The target is HisH, a subunit of bacterial imidazole glycerol phosphate synthase.

Target sequence: MSAAATRVGIVDYGMGNLYSVAKAVEHLGGKPIVSGRGSELAATDRIIFPGVGAFGDCMAALEARELGDFIRTAAQTRPFLGICLGMQMLMDSSTEHGEHAGLGLLPGRVIAFPEEALRTADGRRLKIPHMGWNELHQQMQHPLFAGVPQNAWFYFVHSFYVEPSAPGILAASSDYVLPFCAAVAADNLFALQCHPEKSGIAGLRLIGNFLDWDGDRGADHAI

Starting minibinder sequence: MTLLEVIERFVRFMVVEAQIFTKEEILQMVLDDFGVEEDSDFTKEELRVLVEELYEKYKKELQ

Co-folded model of the target and the binder:
Amino acid sequence: MSAAATRVGIVDYGMGNLYSVAKAVEHLGGKPIVSGRGSELAATDRIIFPGVGAFGDCMAALEARELGDFIRTAAQTRPFLGICLGMQMLMDSSTEHGEHAGLGLLPGRVIAFPEEALRTADGRRLKIPHMGWNELHQQMQHPLFAGVPQNAWFYFVHSFYVEPSAPGILAASSDYVLPFCAAVAADNLFALQCHPEKSGIAGLRLIGNFLDWDGDRGADHAI
Amino acid sequence: MTLLEVIERFVRFMVVEAQIFTKEEILQMVLDDFGVEEDSDFTKEELRVLVEELYEKYKKELQ
């Protein structure tokens, strides 16, 4: 059992509300280290990769800070949590405002909610972005879900969503316009579309689980 | 949910359940999420007034 507070690197590439994430980590007993420098982040025990805004802008901001190689390495070597755009950027690509390559760490793409599905059966139009509280349907047993109730409400704000190209990474889904992938997991990497730092008790429990997580999902605990 | 209901639930959760953020921090989160678009249902000043009212409302409920 570690006697020292868990040091949590929070990646600052200029795109995100890092303050709420850092505050949540601190509240839960972790030591947040907010940095845009790979060397400082490399000295932490685990990484939170946040993000908000347009996919292309976020990728450009990450590249301008030369953080891409660090993120790719960290996502394979230590407990790693992606939030919102930090989930989307892990994929192969996005169609948000054109075609943009992602980090290519997980198989899939980021696409818009389909226009034809926005119209409900009664003729009303669902609004984009998907904004508000919605259920997170856990599709995987995972240490980060420990004590998080099935179908707990989490805070979502996004106009695009992840479409995985492989079935084994789906950790949770949600329903807006259509069923969509709301979280992915592979080995030491977990990422979700919603904002656990803004999701009350359920979100804080997930982040608390991340602080205790050794990055091991356990052998063969799918579904 | 309407936009007003989303903001109210957000502020309520931050004040009542999470209890780790100040009024100004909650306001900044609301402004970041809802205050940047020209066609938003609320202006930034309207959001500020709304968040302050909701914060005080739910802070009193804790007591």
């Amino acid at each position: 059992m570690s006697a020292a507070a868990t040091r949590v690197g929070i990646v600052d590439y200029g795109m995100g509300n890092l303050y709420s994430v850092a505050k949540a980590v601190e509240h839960l007993g972790g030591k947040p280290i907010v940095s845009g420098r790979g060397s400082e982040l490399a000295a932490t025990d685990r990484i939170i990769f946040p993000g908000v805004g347009a996919f292309g802008d976020c990728m450009a901001a990450l590249e301008a800070r030369e953080l891409g190689d660090f993120i790719r390495t960290a996502a394979q070597t230590r407990p790693f949590l992606g939030i919102c755009l930090g989930m989307q950027m892990l994929m192969d690509s996005s169609t948000e405002h054109g075609e943009h390559a992602g980090l290519g760490l997980l198989p899939g793409r980021v696409i818009a909610f389909p226009e034809e599905a926005l119209r409900t059966a009664d003729g009303r139009r669902l609004k984009i972005p998907h904004m508000g509280w919605n259920e997170l349907h856990q599709q995987m047993q995972h240490p980060l879900f420990a004590g998080v109730p099935q179908n707990a409400w989490f805070y979502f704000v996004h106009s695009f969503y992840v479409e995985p190209s492989a079935p084994g990474i789906l950790a949770a889904s949600s329903d807006y316009v259509l069923p969509f992938c709301a979280a992915v997991a592979a080995d030491n990497l977990f990422a979700l579309q919603c904002h656990p730092e803004k999701s009350g008790i359920a979100g804080l429990r997930l982040i608390g689980n991340f602080l205790d997580w050794d990055g091991d999902r356990g052998a063969d605990h799918a579904i | 949910m309407t936009l007003l209901e989303v903001i109210e639930r957000f502020v309520r959760f931050m004040v009542v359940e999470a209890q780790i953020f100040t009024k100004e921090e909650i306001l900044q989160m609301v402004l970041d999420d809802f205050g940047v678009e020209e066609d938003s249902d609320f202006t930034k000043e309207e959001l500020r007034v709304l968040v302050e009212e909701l914060y005080e409302k739910y802070k009193k409920e804790l007591q």

All structures and binding outcomes here are computed predictions, and none comes from an experiment.

With the starting binder as the baseline, what do D33→V and F34→M do in its second helix?

Prediction: The pair is computed to be unfavorable. D33 had a hydrogen bond to target Y155 and a salt bridge to target K198, while F34 lay against target M131. Valine can make neither polar bond, a plausible cost, but the mutant cannot be placed reliably on the target.

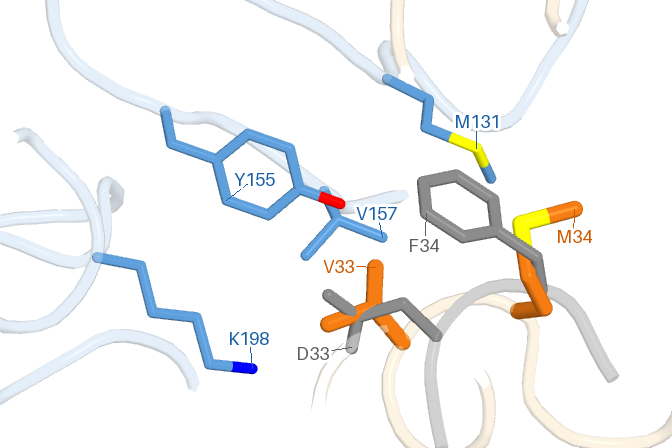
D33→V and F34→M are overlaid on the earlier pose near target M131, Y155 and K198, with old side chains gray, new ones orange and target residues blue. The close-ups each come from a single predicted structure, whose polar contacts are dashed; the text follows the consensus of the predictions, so the two can differ.

What if the same positions take D33→H and F34→S?

Prediction: This mutant scores below the baseline. Its binding geometry is uncertain. Histidine lacks aspartate's negative charge and serine lacks phenylalanine's nonpolar bulk, so either could be responsible.

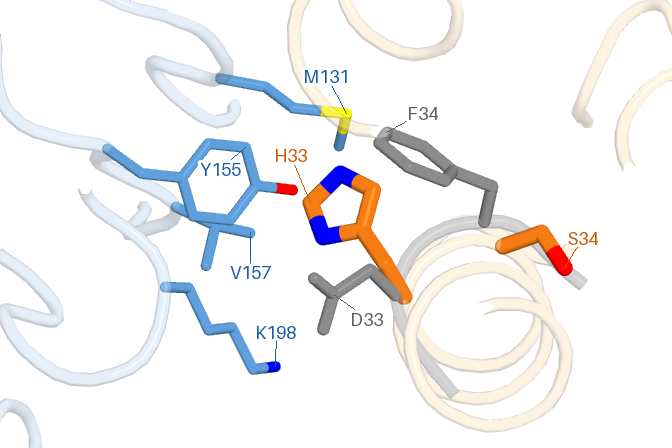
D33→H and F34→S are superimposed on the earlier pose beside target M131, Y155 and K198.

How does the binder respond to R9→E in helix 1 with M29→N in helix 2?

Prediction: Computed affinity is about the same. Position 9 keeps target W133 but loses W153. Position 29 trades packing against target S20 and K198 for hydrogen bonds to N17 and S20, perhaps an even exchange. Neither mutation is kept.

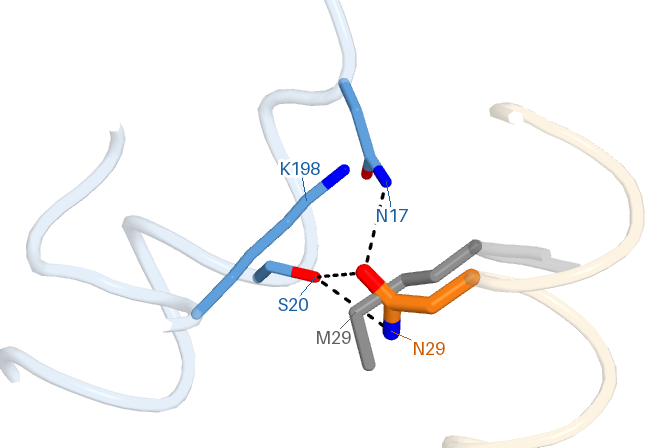
M29→N is shown with target N17, S20 and K198.

What follows from D41→P in a binder loop?

Prediction: The mutant scores level with the baseline and is set aside. Neither residue makes a lasting contact with the target, which may explain the tolerance.

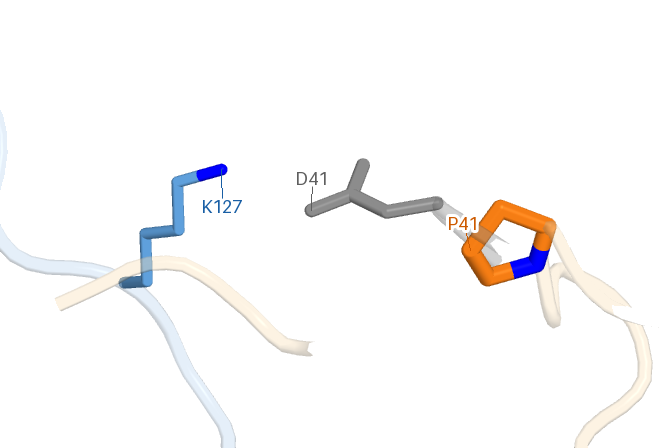
D41→P appears with target K127.

What is the effect of M14→Q in helix 1 together with E37→L in a loop?

Prediction: Modelled affinity rises, and this mutant becomes the baseline. M14 rested against target K198, whereas the amide of Q14 hydrogen-bonds to that residue's backbone. E37 had no consistent partner, but L37 meets the nonpolar target residues P129 and M131. Either mutation, or both, could supply the gain.

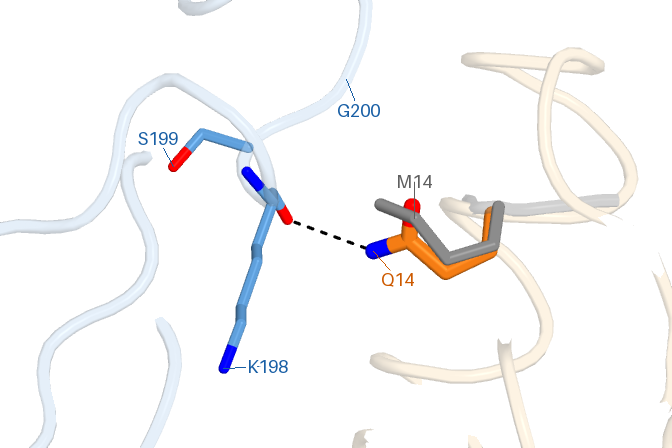
M14→Q is drawn beside target K198, S199 and G200.

How do L3→I in helix 1 and I20→N in the following loop fare?

Prediction: Computed affinity falls sharply. L3 made no regular contact, but I20 touched target A24 and H27 and hydrogen-bonded through its backbone to target K23. Losing that nonpolar side chain is the likelier cause, though the mutations are not separated and the mutant's placement is unreliable.

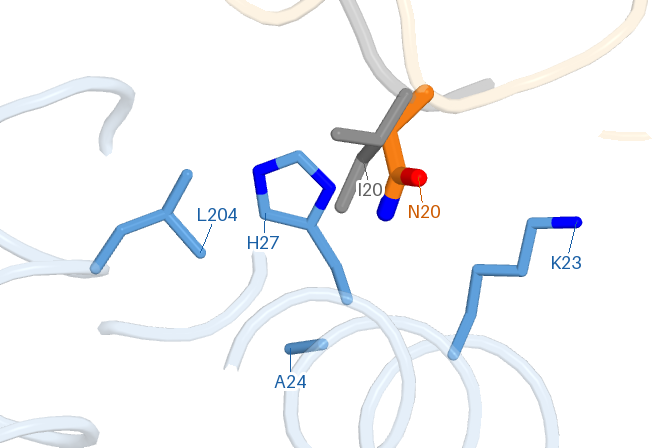
I20→N is shown among target K23, A24, H27 and L204.

What does V6→R do in helix 1?

Prediction: It is predicted to stabilize the complex and joins the baseline. Valine sat against target G132, while the longer arginine donates a hydrogen bond to the backbone of target M131, a likely source of the gain. Other packing shifts too: binder F13 gains target S199 and G200, for example, while binder E17 loses target I201.

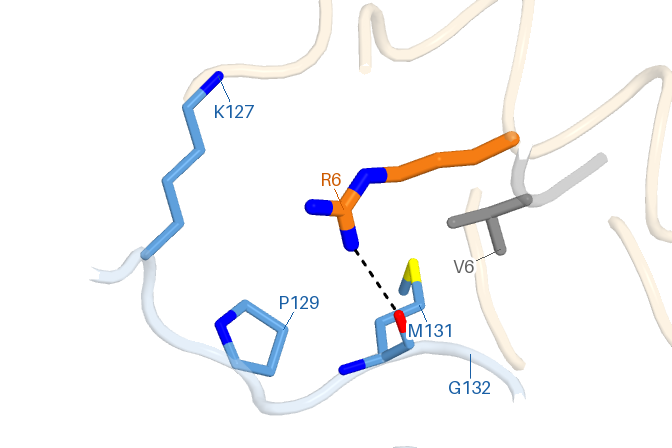
V6→R appears near target K127, P129, M131 and G132.

Where does a mutant carrying F34→Y and L37→I rank?

Prediction: It scores below the baseline. Y34 keeps target M131 and adds a hydrogen bond to target Y155, but binder D33 loses its own bond to Y155, suggesting competition. Meanwhile, I37 retains target M131 without reaching P129. Either loss could matter.

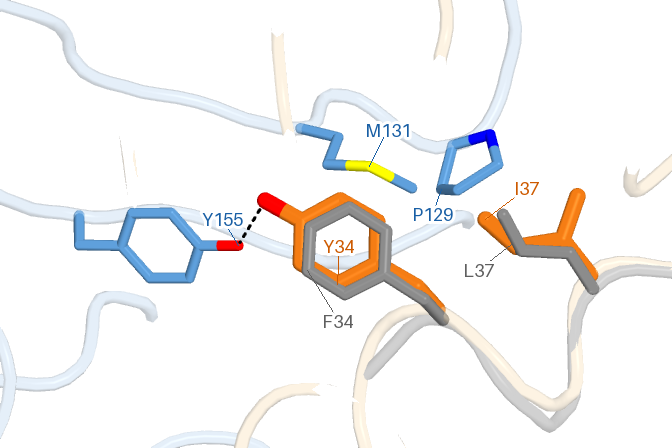
F34→Y and L37→I are drawn with target P129, M131 and Y155.

What happens with L37→P alone?

Prediction: The mutation is computed to be strongly unfavorable. Leucine's contacts with target P129 and M131 disappear, as does a hydrogen bond from binder D32 to target N17. Proline probably lacks the reach for this nonpolar patch and may also reshape the loop.

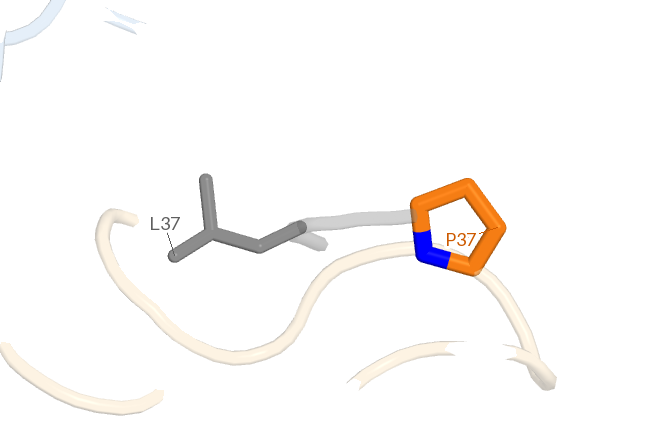
L37→P is shown with the old binder overlaid on the new pose and no target residue close enough to draw.

How does lengthening a binder acid through D33→E affect the complex?

Prediction: Modelled affinity falls steeply. E33 keeps the salt bridge to target K198 and touches target Y155, but no longer hydrogen-bonds to it. Binder R6 and I20 also lose hydrogen bonds, and new links from binder E25 to target Y19 and binder D39 to target K127 do not compensate. Aspartate's geometry seems to matter beyond its charge.

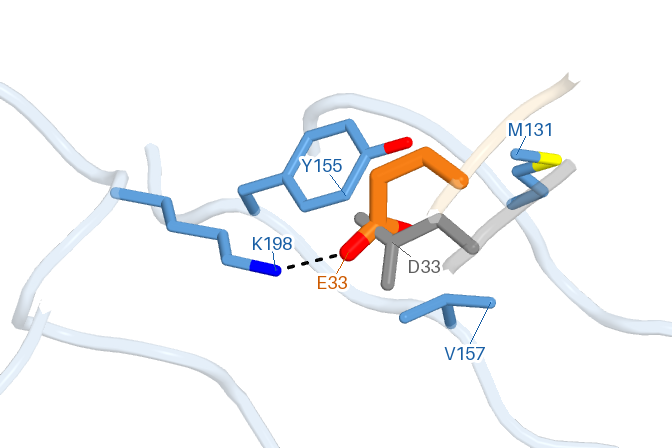
D33→E sits beside target M131, Y155, V157 and K198.

What comes of I20→L in the binder's loop?

Prediction: Computed affinity holds about steady, so the baseline retains I20. Leucine preserves the backbone hydrogen bond to target K23 and the contact with H27, and leans on target K23 and A24 in place of L204. Either nonpolar shape appears to fit.

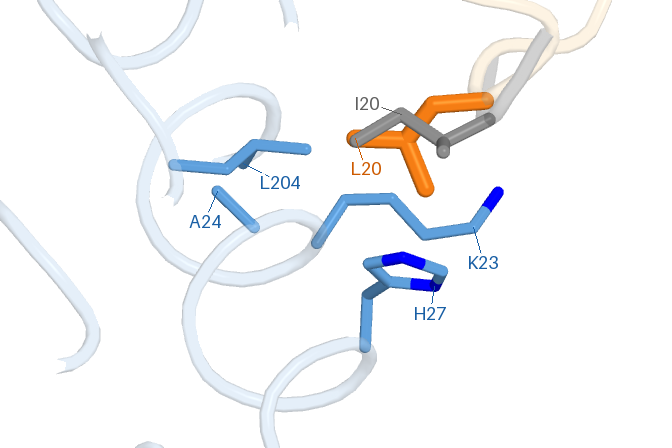
I20→L is pictured with target K23, A24, H27 and L204.

How does R9→S combined with M29→Q compare?

Prediction: The pair is computed to be roughly neutral and is not carried forward. S9 only grazes target W133, where arginine had fuller contact. Q29 still meets target K198 and now hydrogen-bonds to target S20. Both binder positions again look permissive.

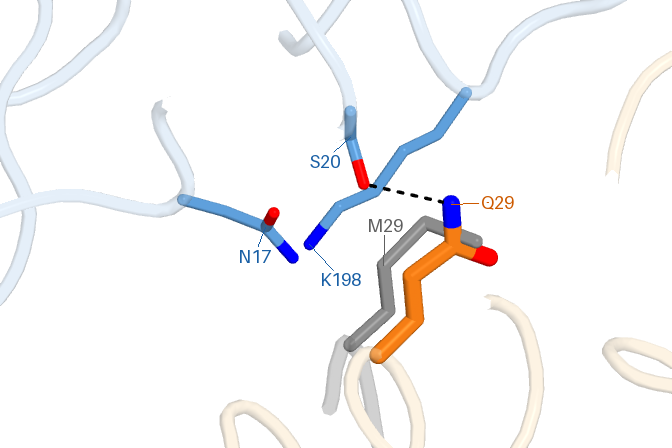
M29→Q appears alongside target N17, S20 and K198.

What does L3→E do near the start of helix 1?

Prediction: The mutant scores above the baseline and replaces it. Neither leucine nor glutamate engages the target consistently, so the contacts do not explain the gain.

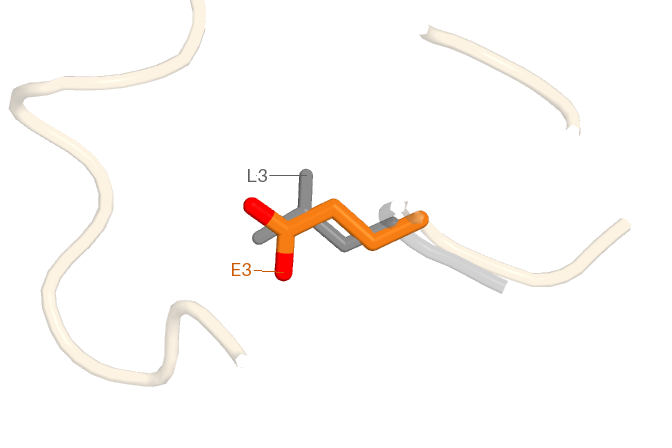
L3→E is shown with no target residue near enough to include.

What is the result of L37→W in the binder's loop?

Prediction: It is predicted to destabilize the complex. Tryptophan touches target P129 and M131 just as leucine does, and binder D33 gains packing against target Y155, so the contacts offer no clear cause. The larger ring may simply fit less comfortably.

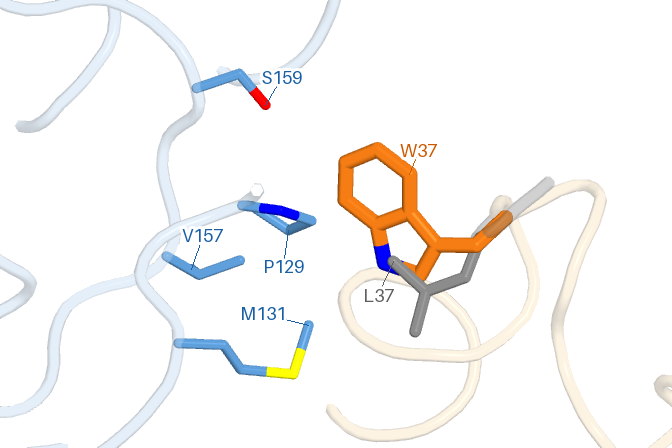
L37→W is drawn near target P129, M131, V157 and S159.

How does helix 2 take D33→Y?

Prediction: This mutant scores far below the baseline. Aspartate bonded to target Y155 and K198, whereas no dependable arrangement emerges with tyrosine. A bulky, neutral ring is probably a poor substitute for a short acid here.

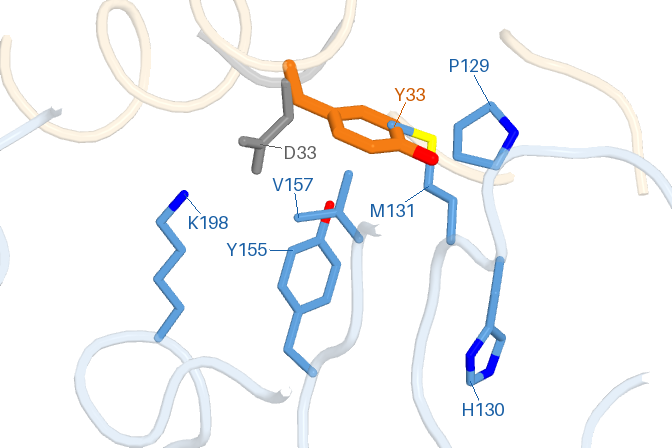
D33→Y is overlaid on the earlier pose among target M131, Y155, V157 and K198.

What about R12→H in helix 1 with E25→D in helix 2?

Prediction: Modelled affinity is essentially unchanged, and the baseline stands. Position 12 has no regular target partner either way. The shorter D25 preserves the salt bridge to target K23, which may suffice even though binder I20 loses its backbone hydrogen bond to that lysine.

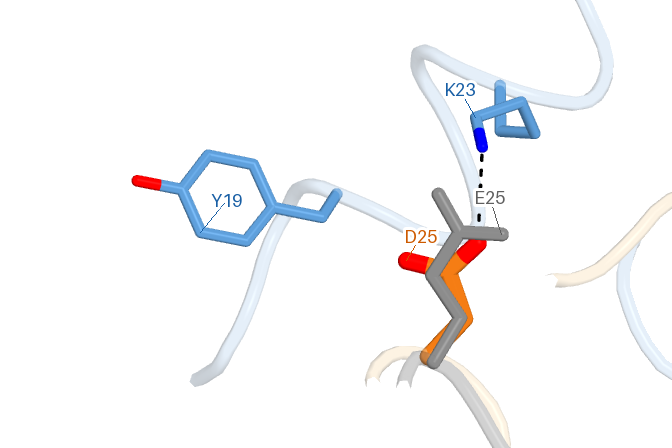
E25→D is shown next to target Y19 and K23.

What happens when F10→L and F13→A replace two aromatic residues in helix 1?

Prediction: The pair is computed to be favorable, and both enter the baseline. L10 keeps target Y155 and exchanges K198 for W133. A13 keeps target W133 but gives up S199 and G200. Binder M1 now reaches W133, and binder R6 lies against target M131 and G132 while losing its bond to the M131 backbone. Smaller side chains may let the helix settle better on the target's strands, though neither mutation can be credited alone.

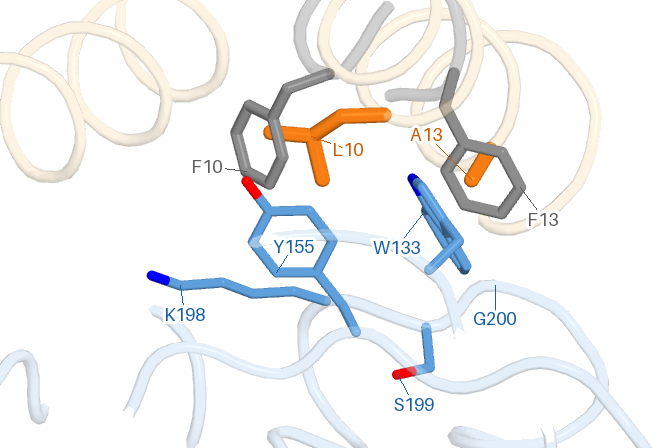
F10→L and F13→A appear with target W133, Y155, K198, S199 and G200.

How does E17→H in helix 1 turn out?

Prediction: Computed affinity falls, so E17 stays. Glutamate touches target G200 and I201 and hydrogen-bonds to the I201 backbone, while histidine retains only packing against I201. The carboxylate is probably the better partner for that backbone NH.

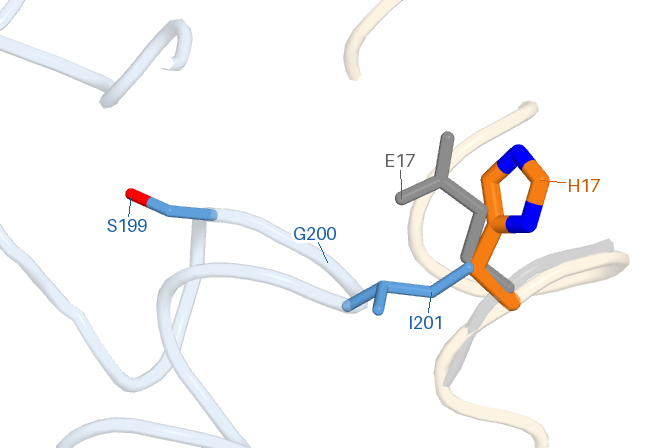
E17→H is pictured beside target S199, G200 and I201.

The best design overall carries L3→E, V6→R, F10→L, F13→A, M14→Q and E37→L. It scores far above the starting binder, and its interface is predicted with confidence.

Final sequence: MTELERIERLVRAQVVEAQIFTKEEILQMVLDDFGVLEDSDFTKEELRVLVEELYEKYKKELQ

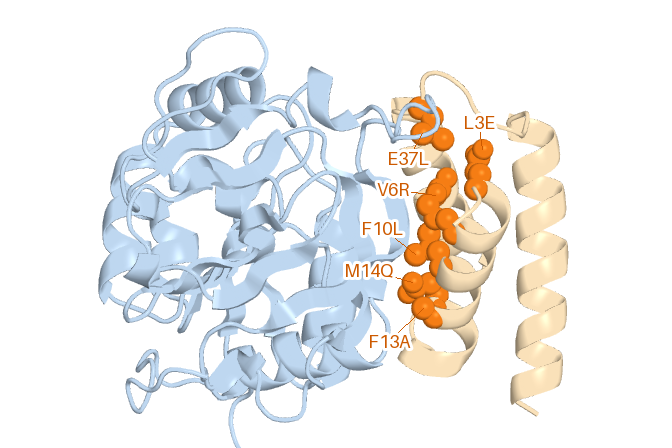
The final complex shows the target in pale blue and the binder in pale orange, with side chains that differ from the start as orange spheres.

Against HisH, the predictions favor aspartate at binder position 33. Its hydrogen bond to target Y155 persists in the final complex, although its salt bridge to K198 does not. They also favor side chains that can bond to the target's backbone: arginine at 6, which ends up bonded to target Y155 instead, glutamate at 17, and possibly glutamine at 14, tested only in a pair.

For packing, the predictions prefer leucine at binder position 37 against target M131, isoleucine or leucine at 20 beside target H27, and leucine at 10 together with alanine at 13 against target W133. Glutamate at 3 helps for no evident reason, while positions 9, 12, 25, 29 and 41 tolerate the mutations tried. The changes to avoid are replacing D33, even with glutamate, placing proline or tryptophan at 37 or histidine at 17, and probably making position 20 polar. Binder F34 changes only alongside other residues, so its own importance remains unsettled.